# Side-chain replacements in a nanobody directed at a YozE family protein

The starting design was a 120-residue nanobody, modelled with its CDR2 loop lying against a mostly helical patch of a YozE family protein from Gammaproteobacteria. All structures and statements about binding here came from computation, not from experiment.

Target sequence: MNQRKHEPSNFYVWLLKQTDQKSPIGDLAKDVKIDTFFPRAGSSIEPFKKYLMQKSVDSLVIQALEDAWLKYSESNTSEITGLTRP

Starting nanobody sequence: QVQLQESGGGLVQAGGSLRLSCAASGSSISDYYMGWYRQAPGKEREQVAGILRLLFIEYADSVKGRFTISRDNDTVYLQMNSLKPEDTAVYYCAAAKVRGGEIPEDYDYWGQGTQVTVSS

Structure prediction before any mutation:
């Protein structure tokens, strides 16, 4: 059970807020919004990556997921710790 | 208004390759579901492949592993490898606007078609 002072948004919820970005992350978000089978839970990137590999997607799609996870993790870390940079 | 124009068709020997292109003009189709269809003489038109953006890519069973659909915003491509005489048909590009979060069954725009002929 996670202990926290602030409740961070999960990756799925965060990703759906990216639909207006003009980028591969935005394209991924728009497709995830209408993909009823896309995973909605996970404590790491692995379940989302596994799902995309089962769909036989282009390597560009995997890169978009990795970029999205990095941005989500930076947002989550900043929200939890309050640190932005050295 | 959108106009769709196919190109890249022609005559090719069995085992050969062709790359079809579909260029859109008039309005952007970047948010449309795009499909390639084909119709052989005396046959009903059938879907060959379809693509939305990144996650929704579909292929007919008869072309899986041989054909690859891709897109660059307003241009859609169909790479056709290992062609067979039964792939002979007129190939059409089509666009359908996504409404209500569902991929539609009806297409709003169709191209004029490009002939692909695979000789044995």
């Amino acid at each position: 059970m996670n202990q926290r002072k602030h409740e961070p948004s999960n990756f799925y919820v965060w990703l759906l807020k990216q639909t207006d970005q003009k980028s591969p992350i935005g394209d991924l978000a728009k497709d995830v919004k209408i993909d009823t089978f896309f995973p909605r839970a996970g404590s790491s990137i692995e379940p989302f990556k596994k799902y995309l590999m089962q769909k036989s997607v282009d390597s560009l799609v995997i890169q978009a997921l990795e970029d999205a996870w990095l941005k989500y993790s930076e947002s989550n870390t900043s929200e939890i710790t309050g640190l932005t940079r050295p | 208004q959108v106009q769709l124009q196919e190109s890249g068709g022609g005559l090719v020997q069995a085992g050969g390759s062709l790359r079809l292109s579909c260029a859109a003009s008039g309005s952007s189709i970047s948010d449309y579901y795009m499909g390639w269809y084909r119709q052989a003489p005396g046959k009903e038109r059938e879907q060959v492949a379809g693509i939305l953006r990144l996650l929704f890519i579909e292929y007919a069973d008869s072309v899986k592993g041989r054909f690859t659909i891709s897109r660059d915003n307003d241009t859609v491509y169909l790479q056709m490898n290992s062609l067979k005489p039964e792939d002979t048909a007129v190939y059409y590009c089509a666009a359908a606007k996504v409404r209500g979060g569902e991929i539609p069954e009806d297409y709003d725009y169709w191209g004029q078609g490009t002939q692909v002929t695979v000789s044995s």

Residues were numbered sequentially along each chain, not by an antibody scheme. In the binder's CDR2, R53 lay against target D27, K30 and D31, forming a salt bridge with the last. Binder L54 touched target D27, L28 and V61, binder L55 touched target L28, D31 and V32, and both made backbone hydrogen bonds to target D31. Binder F56 covered target D31, I34 and D35. In CDR1, the binder's own D31 formed a salt bridge with target K30.

(1) The first mutant changed L to Y at position 52, where the leucine only grazed target D31 and I34. The predicted effect was negative, and the starting sequence remained the working design. The mutant could not be placed reliably on the target, so no contacts were available to explain the loss.

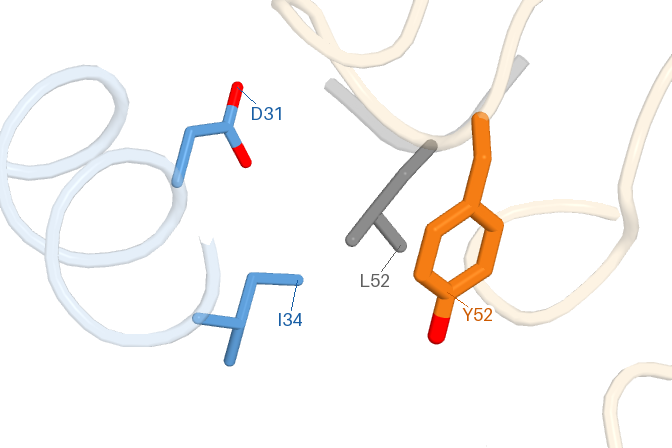
L to Y at position 52, with the old side chain in gray, the new one in orange, and target D31 and I34 in blue. Only one of the repeated predictions is pictured each time, with dashes for its possible hydrogen bonds; the description keeps to bonds found in a majority of the models.

(2) The next mutant combined L to Y at position 55 with A to G at position 96. The leucine had touched target L28, D31 and V32, while the CDR3 alanine had no lasting contact. Computed binding went up, and both replacements entered the working design. The tyrosine kept those neighbours, reached target D35, L52, K55 and V61, and hydrogen-bonded to D35. Binder R53 shifted its salt bridge to target D27. Since the glycine stayed off the target, the larger, hydroxyl-bearing ring was the likelier cause, although it was not tested alone.

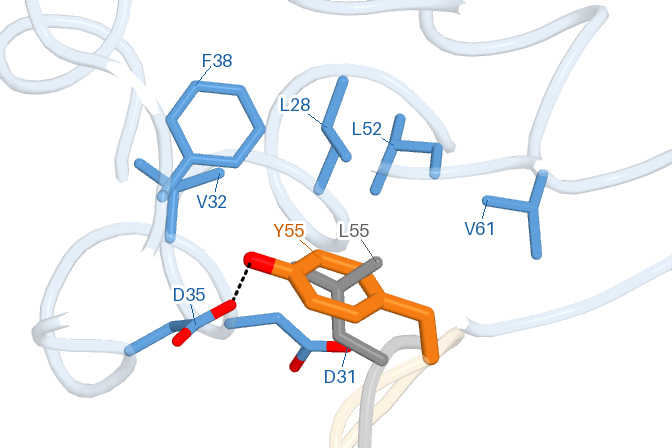
L to Y at position 55, among target L28, D31, V32, D35, L52 and V61.

(3) R to T at position 53 was paired with Y to F at position 107. The arginine had rested on target K30 and formed a salt bridge with D27; the CDR3 tyrosine made no steady contact. This mutant came out ahead in the prediction and became the working design. The threonine hydrogen-bonded to the backbone of target D27 and to target D31, while binder F107 remained uninvolved. A short polar side chain may have suited this helix surface better than a long, flexible one, but the two replacements were not separated.

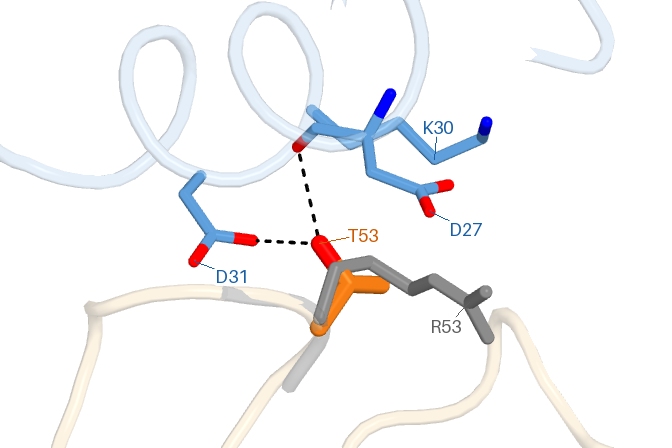
R to T at position 53, beside target D27, K30 and D31.

(4) T to V at position 53 removed the hydroxyl facing target D27 and D31, and F to Y at position 56 added one to the ring covering target D31, I34 and D35. The pair was predicted to be neutral and was not kept. The valine lost the side-chain hydrogen bonds but lay against target D27 and K30, and the tyrosine reproduced the phenylalanine's contacts. New packing may have offset the lost bonds.

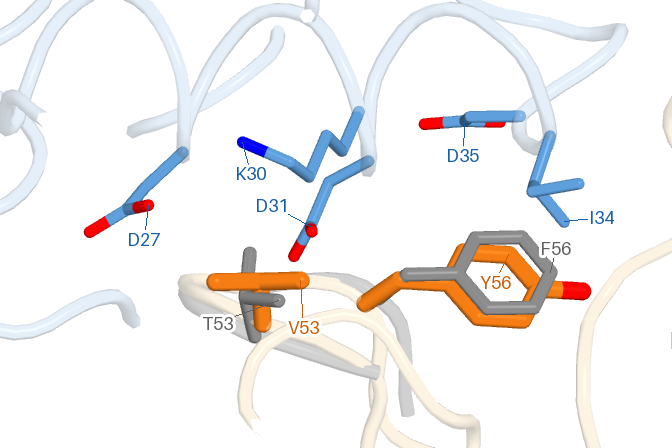
T to V at position 53 and F to Y at position 56, with target D27, K30, D31, I34 and D35.

(5) T to R at position 53 and Y to L at position 55 restored two starting residues, replacing the side chains that hydrogen-bonded to target D27, D31 and D35. Computed binding went down sharply. The arginine regained its salt bridge with target D31, but the leucine fell short of target D35, L52, K55 and V61. The charge pair apparently could not make up for the lost packing and hydrogen bonds.

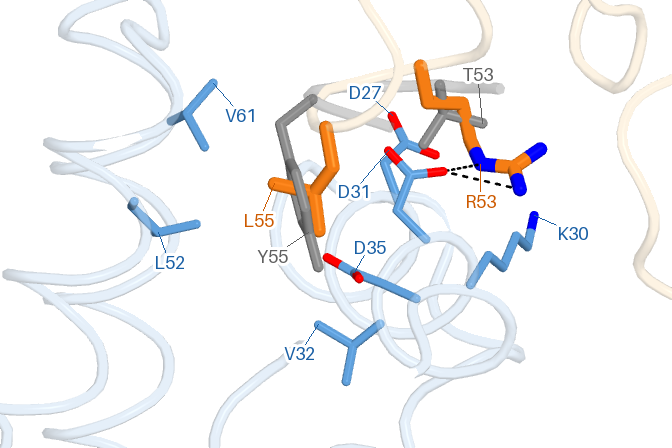
T to R at position 53 and Y to L at position 55, near target D27, D31, D35 and L52.

(6) This mutant carried L to R at position 54, where the leucine touched target D27 and L28, and Y to A at position 55, where the ring spanned target L28, V32, L52 and V61. The predicted effect was strongly negative, and no dependable binding arrangement emerged. Alanine probably left the ring's space empty, and arginine may have brought charge too near nonpolar surface.

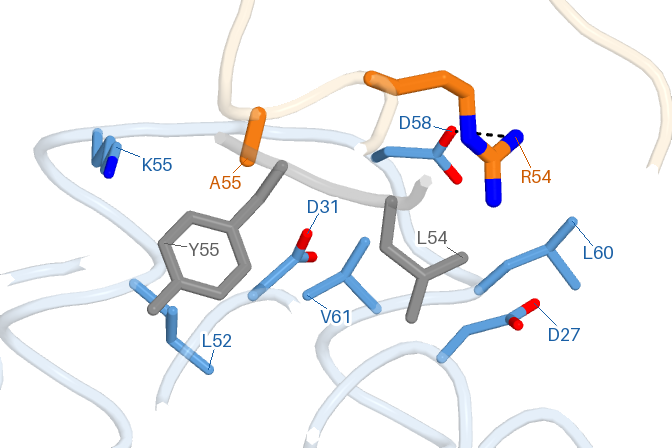
L to R at position 54 and Y to A at position 55, near target D27, D31, L52 and V61.

(7) Y to F at position 55 deleted the hydroxyl directed at target D35, while H took the place of F at position 56, beside target I34. The mutant came out far behind in the prediction, and its placement was uncertain. Either the missing hydrogen bond or the smaller, more polar ring at position 56 could have been responsible.

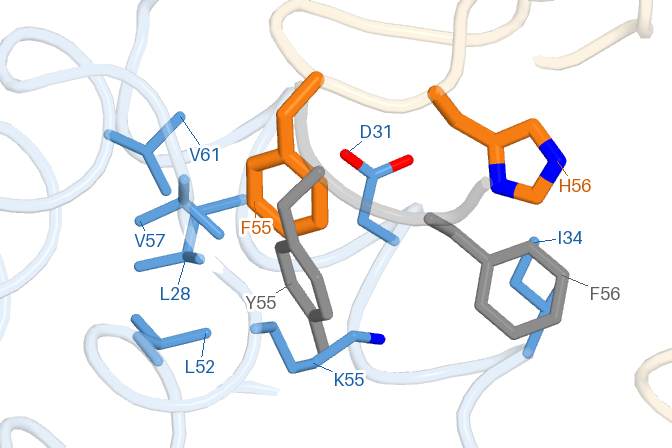
Y to F at position 55 and F to H at position 56, with target L28, D31, I34 and L52.

(8) L to K at position 54 and F to N at position 56 replaced the hydrophobic residues lying against target L28 and I34, respectively. The combination was predicted to be strongly deleterious. No reliable complex was obtained, but both new side chains were polar and would be expected to cover those nonpolar residues poorly.

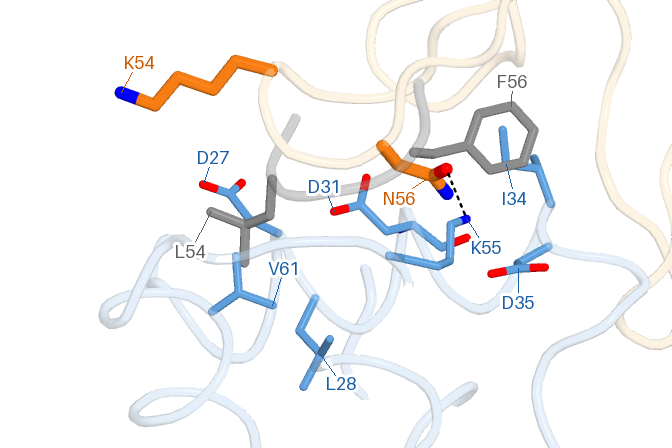
L to K at position 54 and F to N at position 56, with target D27, L28, I34 and D35.

(9) Y to G at position 55 and F to L at position 56 removed the adjacent rings that contacted target D31, V32, I34 and D35, among others. Computed binding went down steeply, and the nanobody had no well-defined position. Glycine offered no side chain for packing and may also have loosened the loop; the leucine's share was unknown.

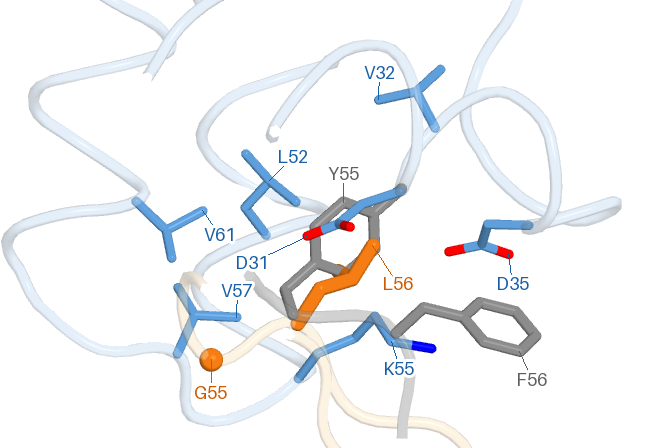
Y to G at position 55 and F to L at position 56, near target D31, V32, D35 and L52.

(10) L to Y at position 52 was made again, now in a working design whose leucine rested on target K30, D31 and I34. The predicted effect was strongly positive, and the replacement was carried forward. The tyrosine touched the same residues, while binder L54 regained target V61 and binder D31 left target K30. A broad ring may have covered this surface more fully. The contrast with the first mutant suggested that the benefit depended on the intervening replacements, perhaps through how the loop was seated.

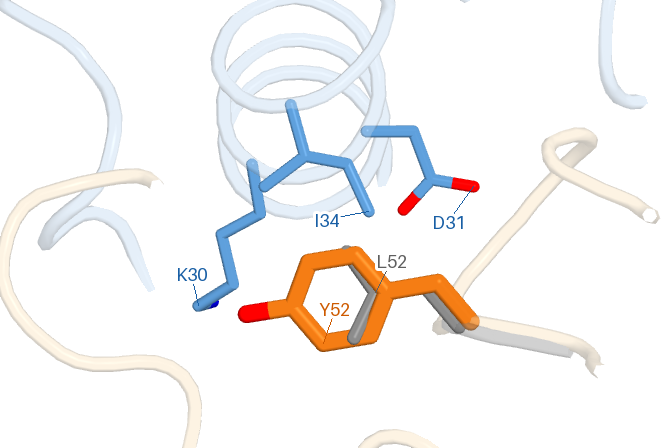
L to Y at position 52, beside target K30, D31 and I34.

(11) Y to H at position 55 was made alone, at the residue that lay among target L28, V32, L52 and V61 and hydrogen-bonded to D35. This mutant came out far behind in the prediction. Histidine kept a hydrogen bond to target D35 but no longer packed against it or against target L28. The bond alone therefore seemed insufficient, and the tyrosine's size and nonpolar surface probably mattered too.

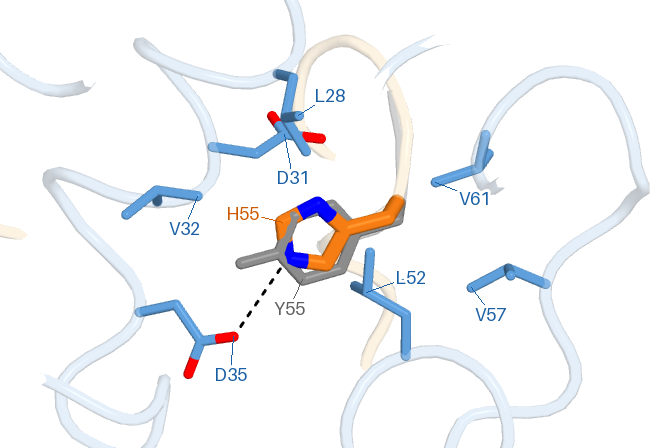
Y to H at position 55, among target L28, D31, V32, D35, L52 and V61.

(12) T to I at position 53 was combined with G to Q at position 101. The threonine had hydrogen-bonded to target D27 and D31, and the CDR3 glycine had only brushed target K33 and I34. Computed binding was essentially unchanged, and the working design stood. The isoleucine lay against target D27 and K30, and the glutamine reached target K33. As with valine, packing by a branched side chain may have substituted for the threonine's hydrogen bonds.

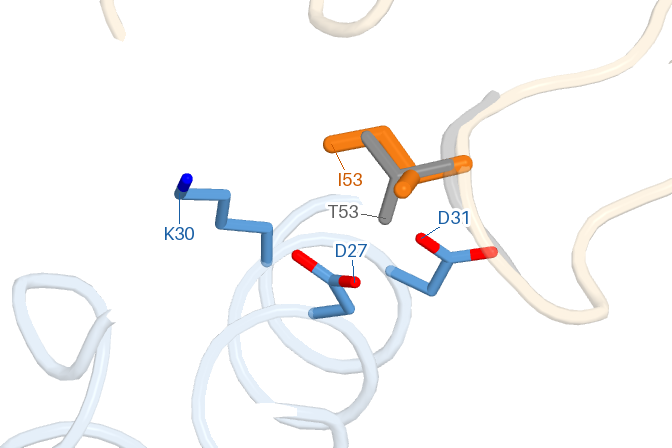
T to I at position 53, beside target D27, K30 and D31.

(13) L to E at position 54, next to target D27, L28 and V61, accompanied Y to L at position 55, whose ring reached target D35 and L52. The pair was predicted to be highly deleterious and gave no trustworthy complex. Glutamate may have been repelled by target D27 and D31, compounding the loss of the ring.

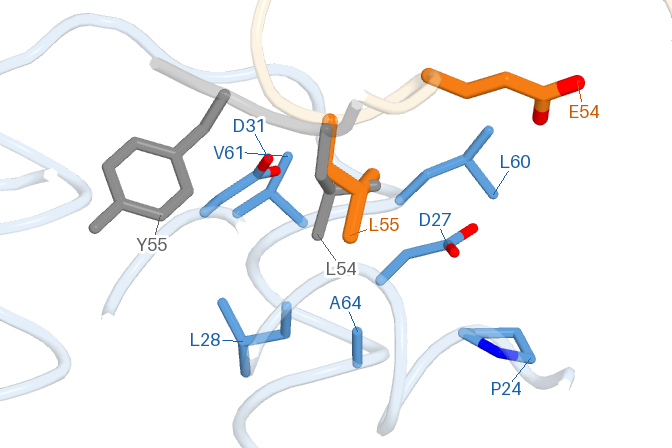
L to E at position 54 and Y to L at position 55, near target D27, L28, D31 and V61.

(14) Y to L at position 52 and Y to L at position 55 reverted both acquired tyrosines, one lying over target K30 and I34, the other among target V32, L52 and V61. The predicted effect was negative and large. The binding geometry was unresolved, but the smaller leucines presumably covered too little of either surface.

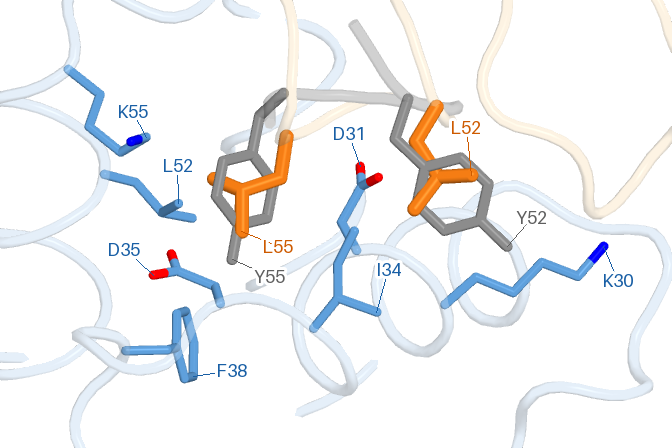
Y to L at positions 52 and 55, with target K30, D31, I34, D35 and L52.

(15) T to R at position 53 and Y to I at position 55 replaced the hydrogen-bonding partners of target D27, D31 and D35. Computed binding went down markedly, and the mutant could not be positioned with confidence. The result resembled that of the fifth mutant, suggesting that isoleucine, like leucine, lacked the tyrosine's reach, although the arginine may also have contributed.

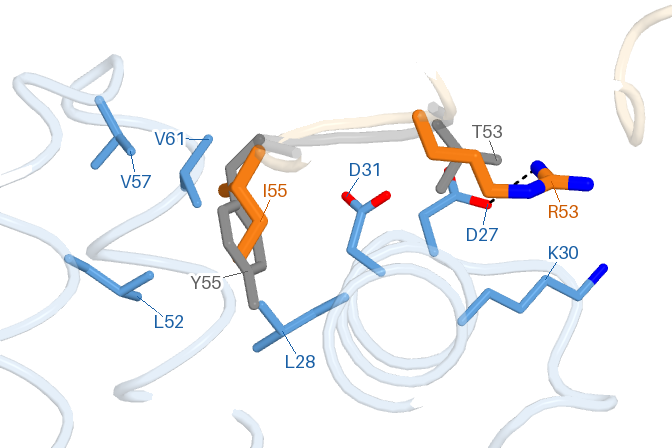
T to R at position 53 and Y to I at position 55, near target D27, L28, D31 and L52.

(16) Y to L at position 55 was next joined by F to A at position 56. Both rings had touched target D35, with the tyrosine also on target V32 and the phenylalanine on I34. The mutant came out far behind in the prediction. The leucine contacted only target D31 and L52, and the alanine made just a backbone hydrogen bond to target K55. A restored salt bridge between binder D31 and target K30 apparently did not repay the lost packing.

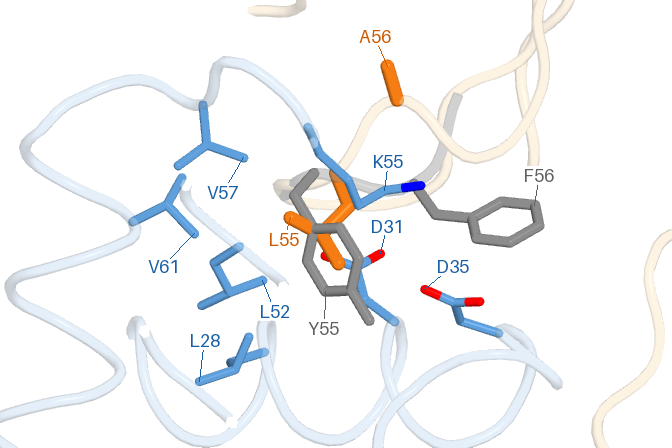
Y to L at position 55 and F to A at position 56, with target D31, D35, L52 and K55.

(17) Y to N at position 52 and F to I at position 56 replaced two rings that both lay against target D31 and I34. The predicted effect was negative. The asparagine hydrogen-bonded to the backbone of target K30 and to D31 but packed only against I34, while the isoleucine kept the phenylalanine's partners. The new bonds were probably worth less than the aromatic surface given up.

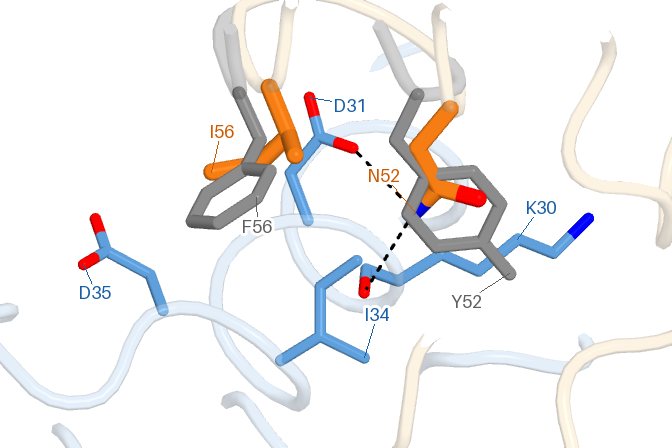
Y to N at position 52 and F to I at position 56, beside target K30, D31, I34 and D35.

(18) Y to I at position 55, amid target L28, V32, D35 and L52, came with V to Y at position 98, a CDR3 residue in marginal contact with target I34. This mutant was predicted to be strongly deleterious and had no reliable placement. Losing binder Y55 was the simplest explanation, though an effect of the bulkier CDR3 residue was not excluded.

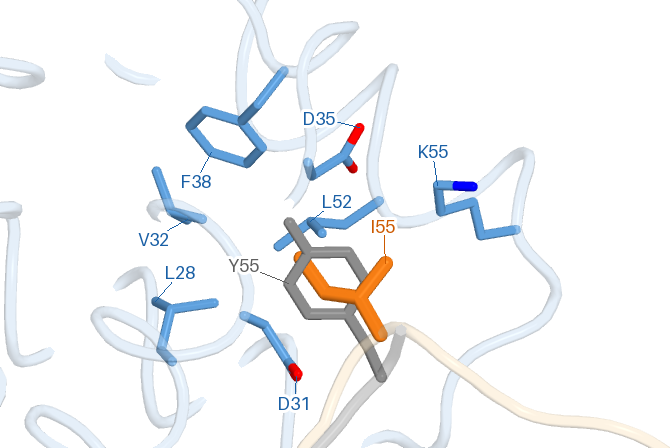
Y to I at position 55, among target L28, D31, V32, D35 and L52.

(19) L to V at position 54 shortened the side chain touching target D27, L28 and V61, and F to K at position 56 replaced the ring on target D31, I34 and D35. Computed binding went down by a wide margin. The valine no longer reached target L28, and the lysine lost contact with target D35 instead of forming a salt bridge. Reduced packing at either position could have accounted for the drop.

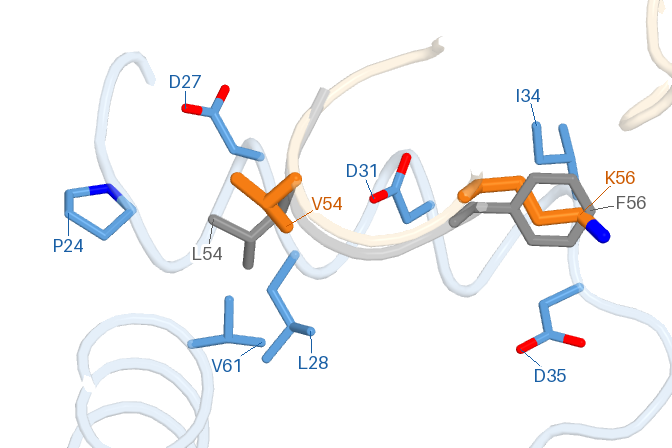
L to V at position 54 and F to K at position 56, with target D27, L28, I34, D35 and V61.

The best design overall was the tenth mutant, which came out far ahead of the start in the prediction and had a confidently modelled interface. It carried L to Y at position 52, R to T at position 53, L to Y at position 55, A to G at position 96 and Y to F at position 107.

Final nanobody sequence: QVQLQESGGGLVQAGGSLRLSCAASGSSISDYYMGWYRQAPGKEREQVAGIYTLYFIEYADSVKGRFTISRDNDTVYLQMNSLKPEDTAVYYCAAGKVRGGEIPEDFDYWGQGTQVTVSS

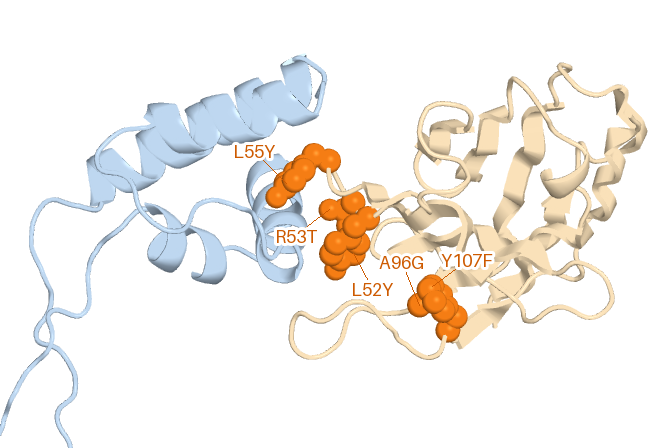
The final complex, with the target in pale blue, the binder in pale orange, and side chains that differ from the start as orange spheres.

The predictions favored an interface carried by binder positions 52 to 56, with backbone hydrogen bonds from positions 53 to 56 anchoring the loop on target D31, and binder Y33 and I103 adding contact with target I34. The clearest preference was for tyrosine at position 55, filling the space among target L28, V32, L52 and V61 while hydrogen-bonding to D35. Every mutant that removed it fell far behind, although only histidine was tested alone. Position 52 favored tyrosine, but only after the other replacements were in place. Position 53 suited a compact, branched residue, with threonine retained and valine or isoleucine apparently tolerated. On the evidence of paired replacements, position 54 favored leucine and position 56 a large ring, either phenylalanine or tyrosine. The predictions argued against shrinking the side chains at positions 52 and 54 to 56, and against putting charges at positions 53, 54 or 56, despite the acidic target residues nearby.